# Designing an antibody against a HicA-like toxin

The target is a HicA-like toxin from Rhodospirillales, possibly just one domain of it. Its site spans helices, strands and loops, mixing hydrophobic and charged side chains.

Target sequence: MPKPTLQQRLVDALIASGRGTVIESRSRKYITLKRPDGKFFYVGKAGALRFGRTVSDSMAAPDEFKQRLLAEAGHGS

Starting antibody Fv: VH: QVQLQQSGAELVKPGASVKLSCKASGYTSTDYYMHWVKQRPGQGLEWIGEINPENGNTNYNQIFEGKATLTVDKSSTTAYLQLSSLTSEDSAVYYCARNADEEEAMAYWGQGTSVTVSS VL: DIVMTQSPSSLTVTAGEKVTMTCKSSQSLLDKIIGINILTWYQQIPGQPPKLLIYWASRRHSGVPDRFTGSGSGTDFTLTISSVQAEDLAVYYCQNNYDLPYTFGVGTKLELK

All structures and binding changes here come from computation, not from the lab. Numbering runs sequentially along each chain, without an antibody numbering scheme. Each step alters the reference, meaning the best design so far, and is judged against it.

## The light-chain CDR-L1 loop

Problem 1. Light-chain Ile34 rests against target Phe41, Phe51, Pro62 and Phe65. Isoleucine 34 to phenylalanine: keep or toss?

Solution. Toss; predicted binding worsens sharply. The ring retains those partners and adds target Ala61, while light-chain Ile33 trades target Arg19 and Asp37 for Phe65. The extra bulk probably displaces the loop.

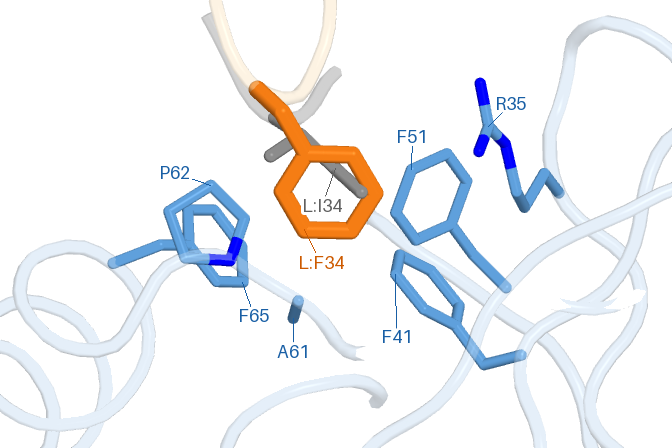
Light-chain isoleucine 34 to phenylalanine near target Phe41, Phe51, Pro62 and Phe65, with the old side chain gray, the new one orange and target residues blue. Each close-up shows one of several predicted models, with close polar atoms joined by dashes; the text counts only contacts that most of the models share.

Problem 2. Light-chain Ile33 lies against target Arg19, Arg35, Asp37 and Phe41. What is the predicted effect of isoleucine 33 to glycine on binding?

Solution. Negative, so the reference stands. Glycine makes only a backbone hydrogen bond to target Arg19, and neighboring contacts shift, with light-chain Ile34 leaving target Phe41. Lost packing and a more flexible loop are likely causes.

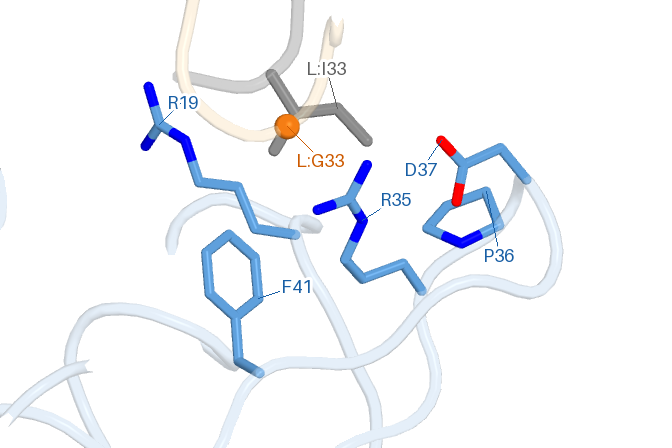
Light-chain isoleucine 33 to glycine near target Arg19, Arg35, Asp37 and Phe41.

## The CDR3 loops

Problem 3. Heavy-chain Glu102 forms a salt bridge with target Arg50, and packs against Ala60 with a backbone hydrogen bond. Light-chain Tyr98 makes a backbone hydrogen bond to target Lys39. Would glutamate 102 to asparagine, with tyrosine 98 to phenylalanine, hurt the binder's grip?

Solution. No, the pair is predicted to improve it, and both enter the reference. Heavy-chain Asn102 replaces the salt bridge with a hydrogen bond, and the other contacts persist. This does not explain the gain, and neither substitution can be credited alone.

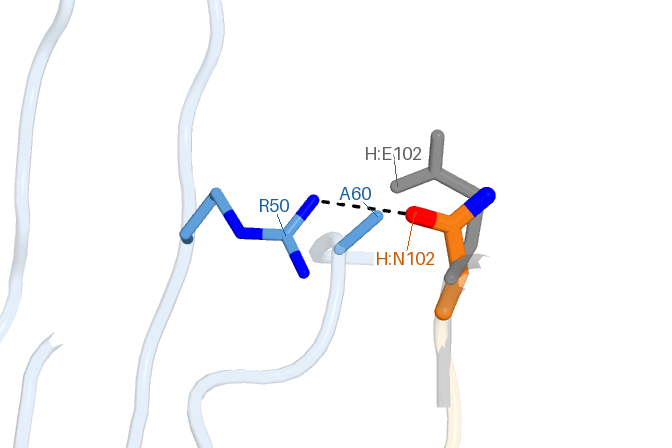
Heavy-chain glutamate 102 to asparagine near target Arg50 and Ala60.

Problem 4. Light-chain Leu100 leans on target Arg53. In which direction does leucine 100 to tyrosine push predicted binding?

Solution. Downward, so leucine stays. Tyrosine still meets target Arg53 and adds a hydrogen bond to Asp57, but light-chain Asp99 loses its salt bridge with target Lys39. That loss may outweigh the new bond.

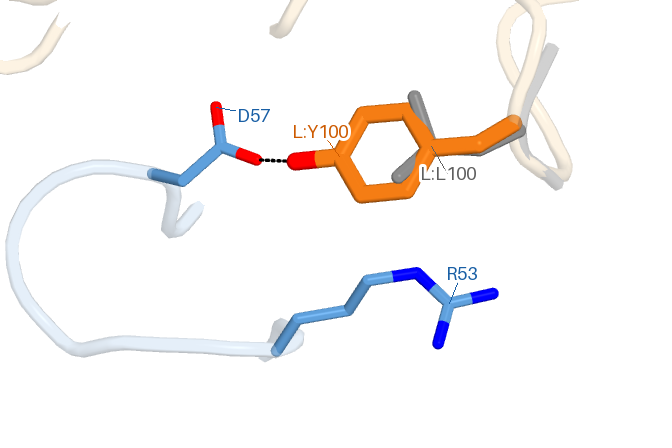
Light-chain leucine 100 to tyrosine near target Arg53 and Asp57.

Problem 5. Light-chain Asp99 pairs with target Lys39, and light-chain Leu100 touches target Arg53. Aspartate 99 to phenylalanine, with leucine 100 to isoleucine: keep or toss?

Solution. Toss; predicted binding worsens. Isoleucine maintains the Arg53 contact, but phenylalanine finds no stable partner. The missing salt bridge is a plausible cause, though the substitutions are not tested separately.

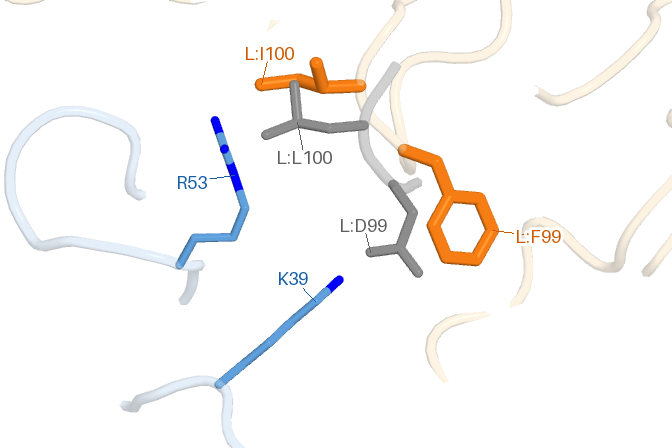
Light-chain aspartate 99 to phenylalanine and leucine 100 to isoleucine near target Lys39 and Arg53.

## The target's hydrophobic patch

Problem 6. Light-chain Ile34 covers target Phe41, Phe51, Pro62 and Phe65, and light-chain Ile36 also meets Phe51. What is the predicted effect of isoleucine 34 to serine, with isoleucine 36 to valine?

Solution. Strongly negative; both are dropped. Serine retains only target Phe51, while valine touches Phe51 and Pro62. A small polar residue probably leaves the patch poorly covered, although valine may share the blame.

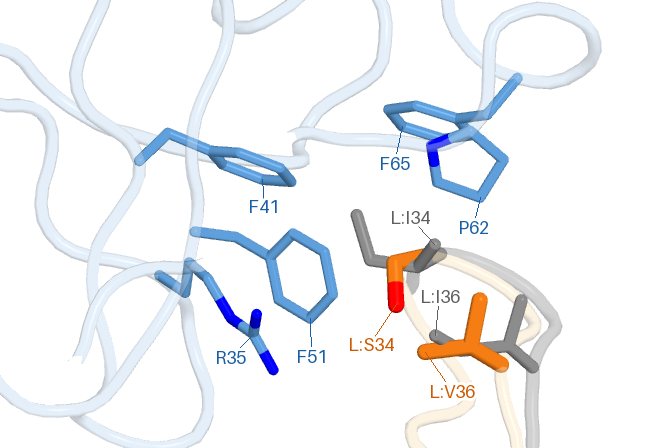
Light-chain isoleucine 34 to serine and isoleucine 36 to valine near target Phe41, Phe51, Pro62 and Phe65.

Problem 7. Light-chain Ile34 still occupies that patch. Would isoleucine 34 to valine hurt the binder's grip?

Solution. No, it is predicted to improve it, and valine joins the reference. It reaches the same target residues with one carbon fewer. The contacts show no difference, but a compact hydrophobic side chain may fit with less strain.

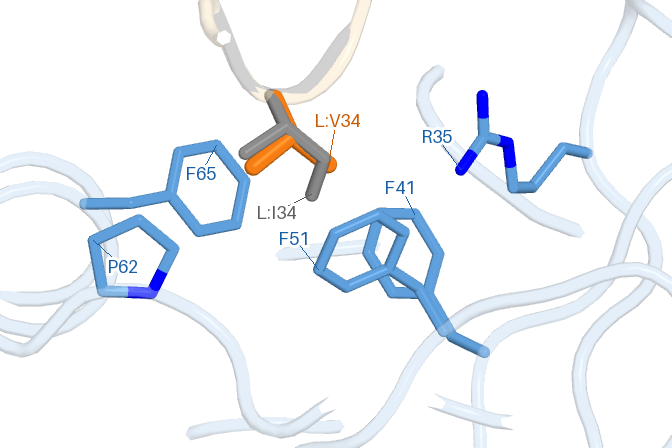
Light-chain isoleucine 34 to valine near target Phe41, Phe51, Pro62 and Phe65.

## Around target Arg53

Problem 8. Light-chain Leu100 sits against target Arg53. In which direction does leucine 100 to phenylalanine push predicted binding?

Solution. Downward, so leucine remains. The ring touches target Arg53, but light-chain Asp99 loses target Lys39, as it does with tyrosine here. Heavy-chain Asn102 also loses its bond to target Arg50, and heavy-chain Tyr33 swaps packing on target Asp57 for a hydrogen bond to Ser56. Rings here seem to disturb the surrounding polar contacts.

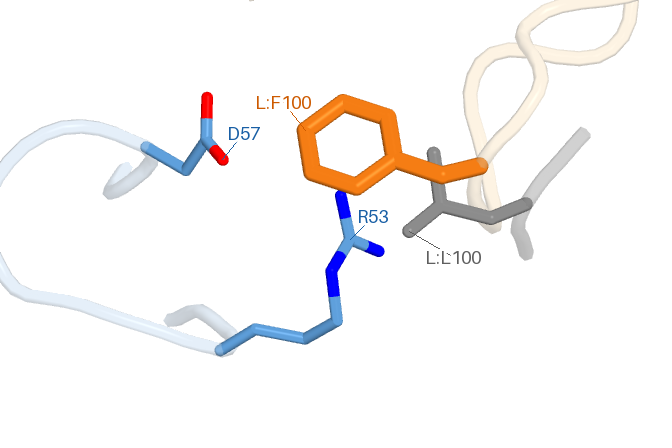
Light-chain leucine 100 to phenylalanine near target Arg53 and Asp57.

Problem 9. Heavy-chain Asn59, in CDR-H2, only grazes target Arg53. Asparagine 59 to glutamine: keep or toss?

Solution. Either; predicted binding is about the same, and the reference stands. Glutamine is just as peripheral, which probably explains the result. Hydrogen bonds appear from heavy-chain Tyr33 to target Thr54 and from light-chain Tyr102 to target Asp57, without evident benefit.

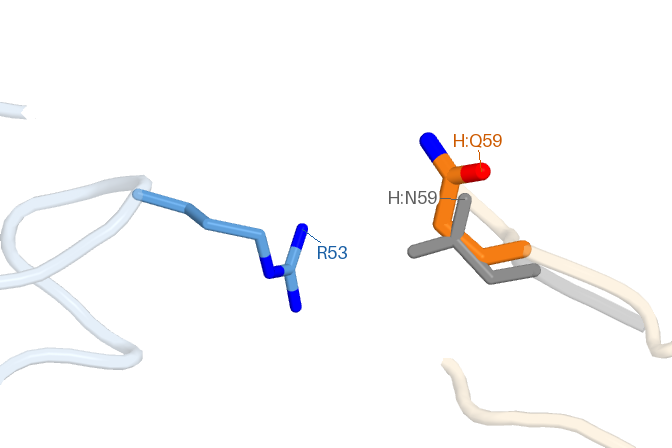
Heavy-chain asparagine 59 to glutamine near target Arg53.

## The CDR-L1 and CDR-H1 loops

Problem 10. Light-chain Val34 contacts target Phe41, Phe51, Pro62 and Phe65. What is the predicted effect of valine 34 to phenylalanine?

Solution. Strongly negative; valine stays. No reliable binding pose emerges, so new contacts cannot be read. Together with the first step, this suggests that a ring is too large here.

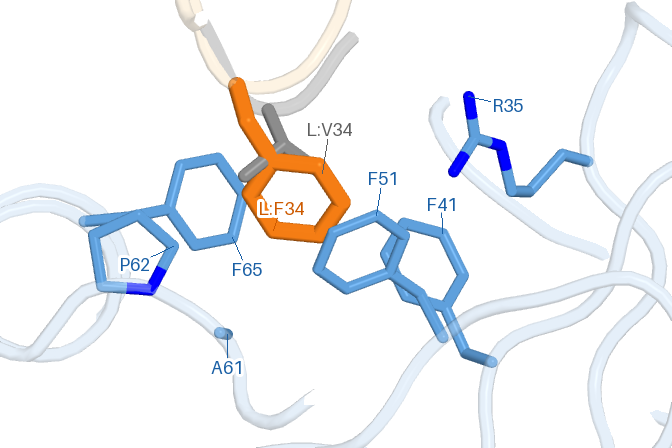
Light-chain valine 34 to phenylalanine near target Phe41, Phe51, Pro62 and Phe65.

Problem 11. Heavy-chain Asp31 has no lasting contact with the target. Would aspartate 31 to phenylalanine hurt the binder's grip?

Solution. No, predicted binding holds roughly steady, and the reference is unchanged. The ring reaches target Val55 and heavy-chain Tyr32 bonds to target Arg50, but heavy-chain Asn102 lets go of target Arg50 and Ala60. Gains and losses may cancel.

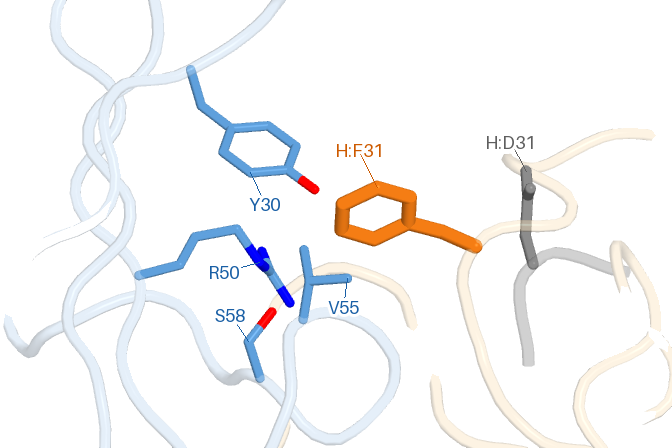
Heavy-chain aspartate 31 to phenylalanine near target Tyr30, Arg50, Val55 and Ser58.

## Target Arg53, Asp57 and Met59

Problem 12. Heavy-chain Asn59 brushes target Arg53, to which light-chain Tyr102 hydrogen-bonds. In which direction does asparagine 59 to serine, with tyrosine 102 to leucine, push predicted binding?

Solution. Nowhere much; neither is adopted. Serine makes no consistent contact and leucine hardly reaches the arginine. Heavy-chain Glu104 gains a salt bridge with target Arg53, perhaps compensating.

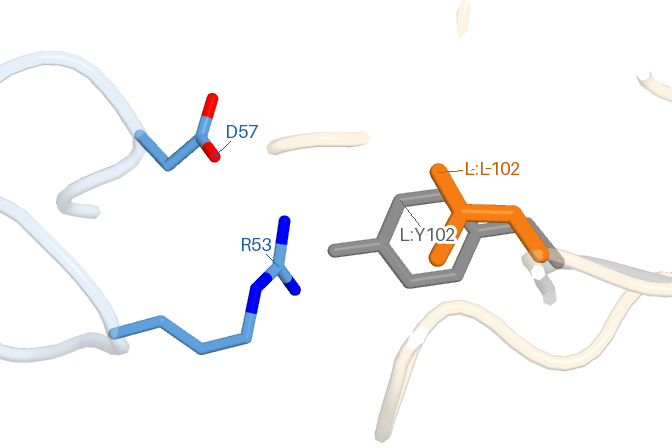
Light-chain tyrosine 102 to leucine near target Arg53 and Asp57.

Problem 13. Light-chain Ile38, in CDR-L1, presses against target Met59. Isoleucine 38 to tyrosine: keep or toss?

Solution. Toss; predicted binding worsens greatly. The complex has no trustworthy pose, so contacts offer no explanation. Tyrosine may be too bulky for the space beside the methionine.

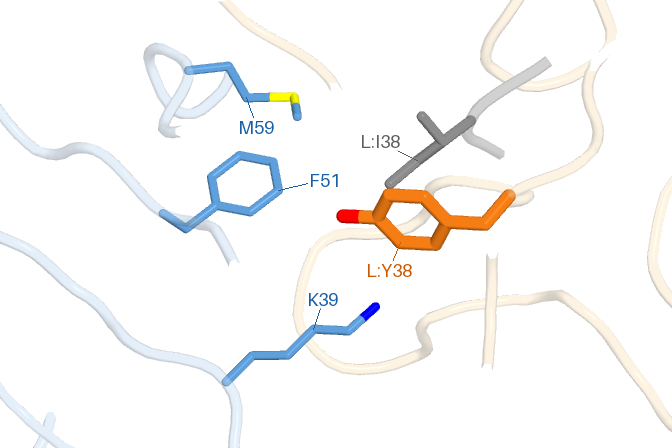
Light-chain isoleucine 38 to tyrosine near target Lys39, Phe51 and Met59.

## The heavy-chain CDR-H3 loop

Problem 14. Heavy-chain Glu104 touches target Met59 and lies near the likewise negative Asp57. What is the predicted effect of glutamate 104 to asparagine?

Solution. Positive, and asparagine enters the reference. It keeps the Met59 contact and hydrogen-bonds to Asp57, probably turning repulsion into attraction. Heavy-chain Tyr33 also bonds to target Thr54, and light-chain Tyr102 to target Asp57, though those bonds bring no clear gain in step 9.

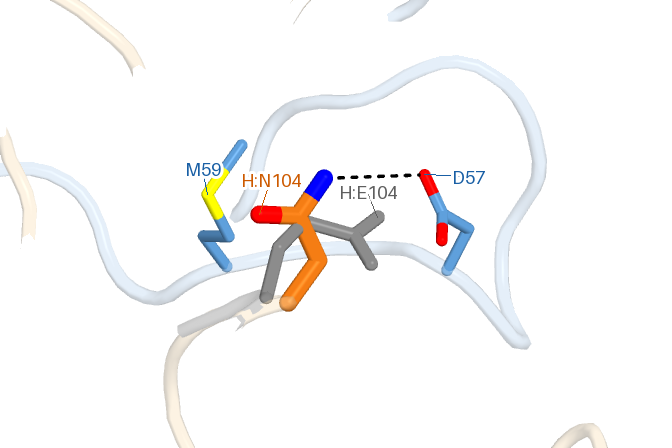
Heavy-chain glutamate 104 to asparagine near target Asp57 and Met59.

Problem 15. Heavy-chain Asp101 makes a backbone hydrogen bond to target Arg50. Heavy-chain Asn102 bonds to Arg50 too, and holds target Ala60. Would aspartate 101 to glutamate, with asparagine 102 to leucine, hurt the binder's grip?

Solution. No, predicted binding barely moves, and the reference stands. Leucine forfeits the Arg50 bond, but the backbone bonds and Ala60 packing survive, and light-chain Tyr102 gains packing against target Asp57. Backbone contacts may explain this tolerance.

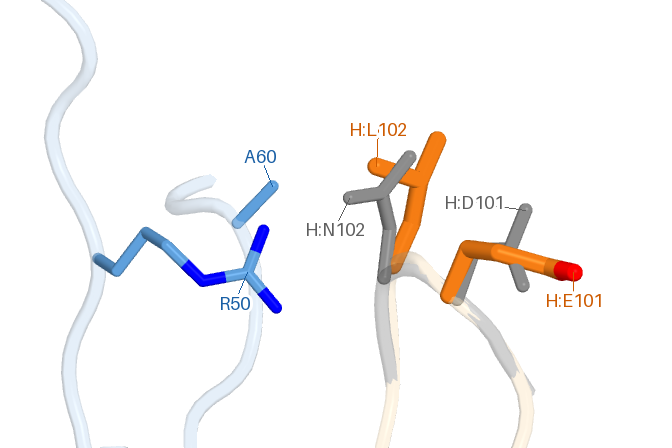
Heavy-chain aspartate 101 to glutamate and asparagine 102 to leucine near target Arg50 and Ala60.

## What this target wants

The best design comes from step 14 and carries heavy-chain Asn102 and Asn104 with light-chain Val34 and Phe98. It is predicted to bind far better than the start, with a confidently modelled interface.

Final sequence: VH: QVQLQQSGAELVKPGASVKLSCKASGYTSTDYYMHWVKQRPGQGLEWIGEINPENGNTNYNQIFEGKATLTVDKSSTTAYLQLSSLTSEDSAVYYCARNADNENAMAYWGQGTSVTVSS VL: DIVMTQSPSSLTVTAGEKVTMTCKSSQSLLDKIVGINILTWYQQIPGQPPKLLIYWASRRHSGVPDRFTGSGSGTDFTLTISSVQAEDLAVYYCQNNFDLPYTFGVGTKLELK

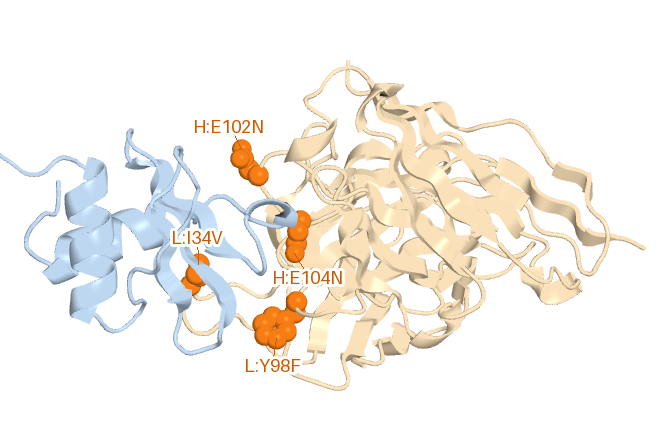
The final complex, with the target pale blue, the binder pale orange and side chains that differ from the start as orange spheres.

The predictions favor aliphatic side chains in CDR-L1: light-chain Val34 on the patch of target Phe41, Phe51, Pro62 and Phe65, Ile33 beside it, and Ile38 against target Met59. Around these, light-chain Asp31, Arg59 and Asp99 pair with target Arg35, Glu64 and Lys39, respectively, though every variant testing such a pair concerns Asp99.

In the heavy chain, the predictions favor a neutral hydrogen-bond donor at position 104, facing target Asp57. Positions 101 and 102 appear more tolerant, holding target Arg50 and Ala60 through backbone bonds.

The predictions argue against aromatic rings at light-chain positions 34, 38 and 100, glycine at 33, and probably serine at 34 or losing the Asp99 salt bridge.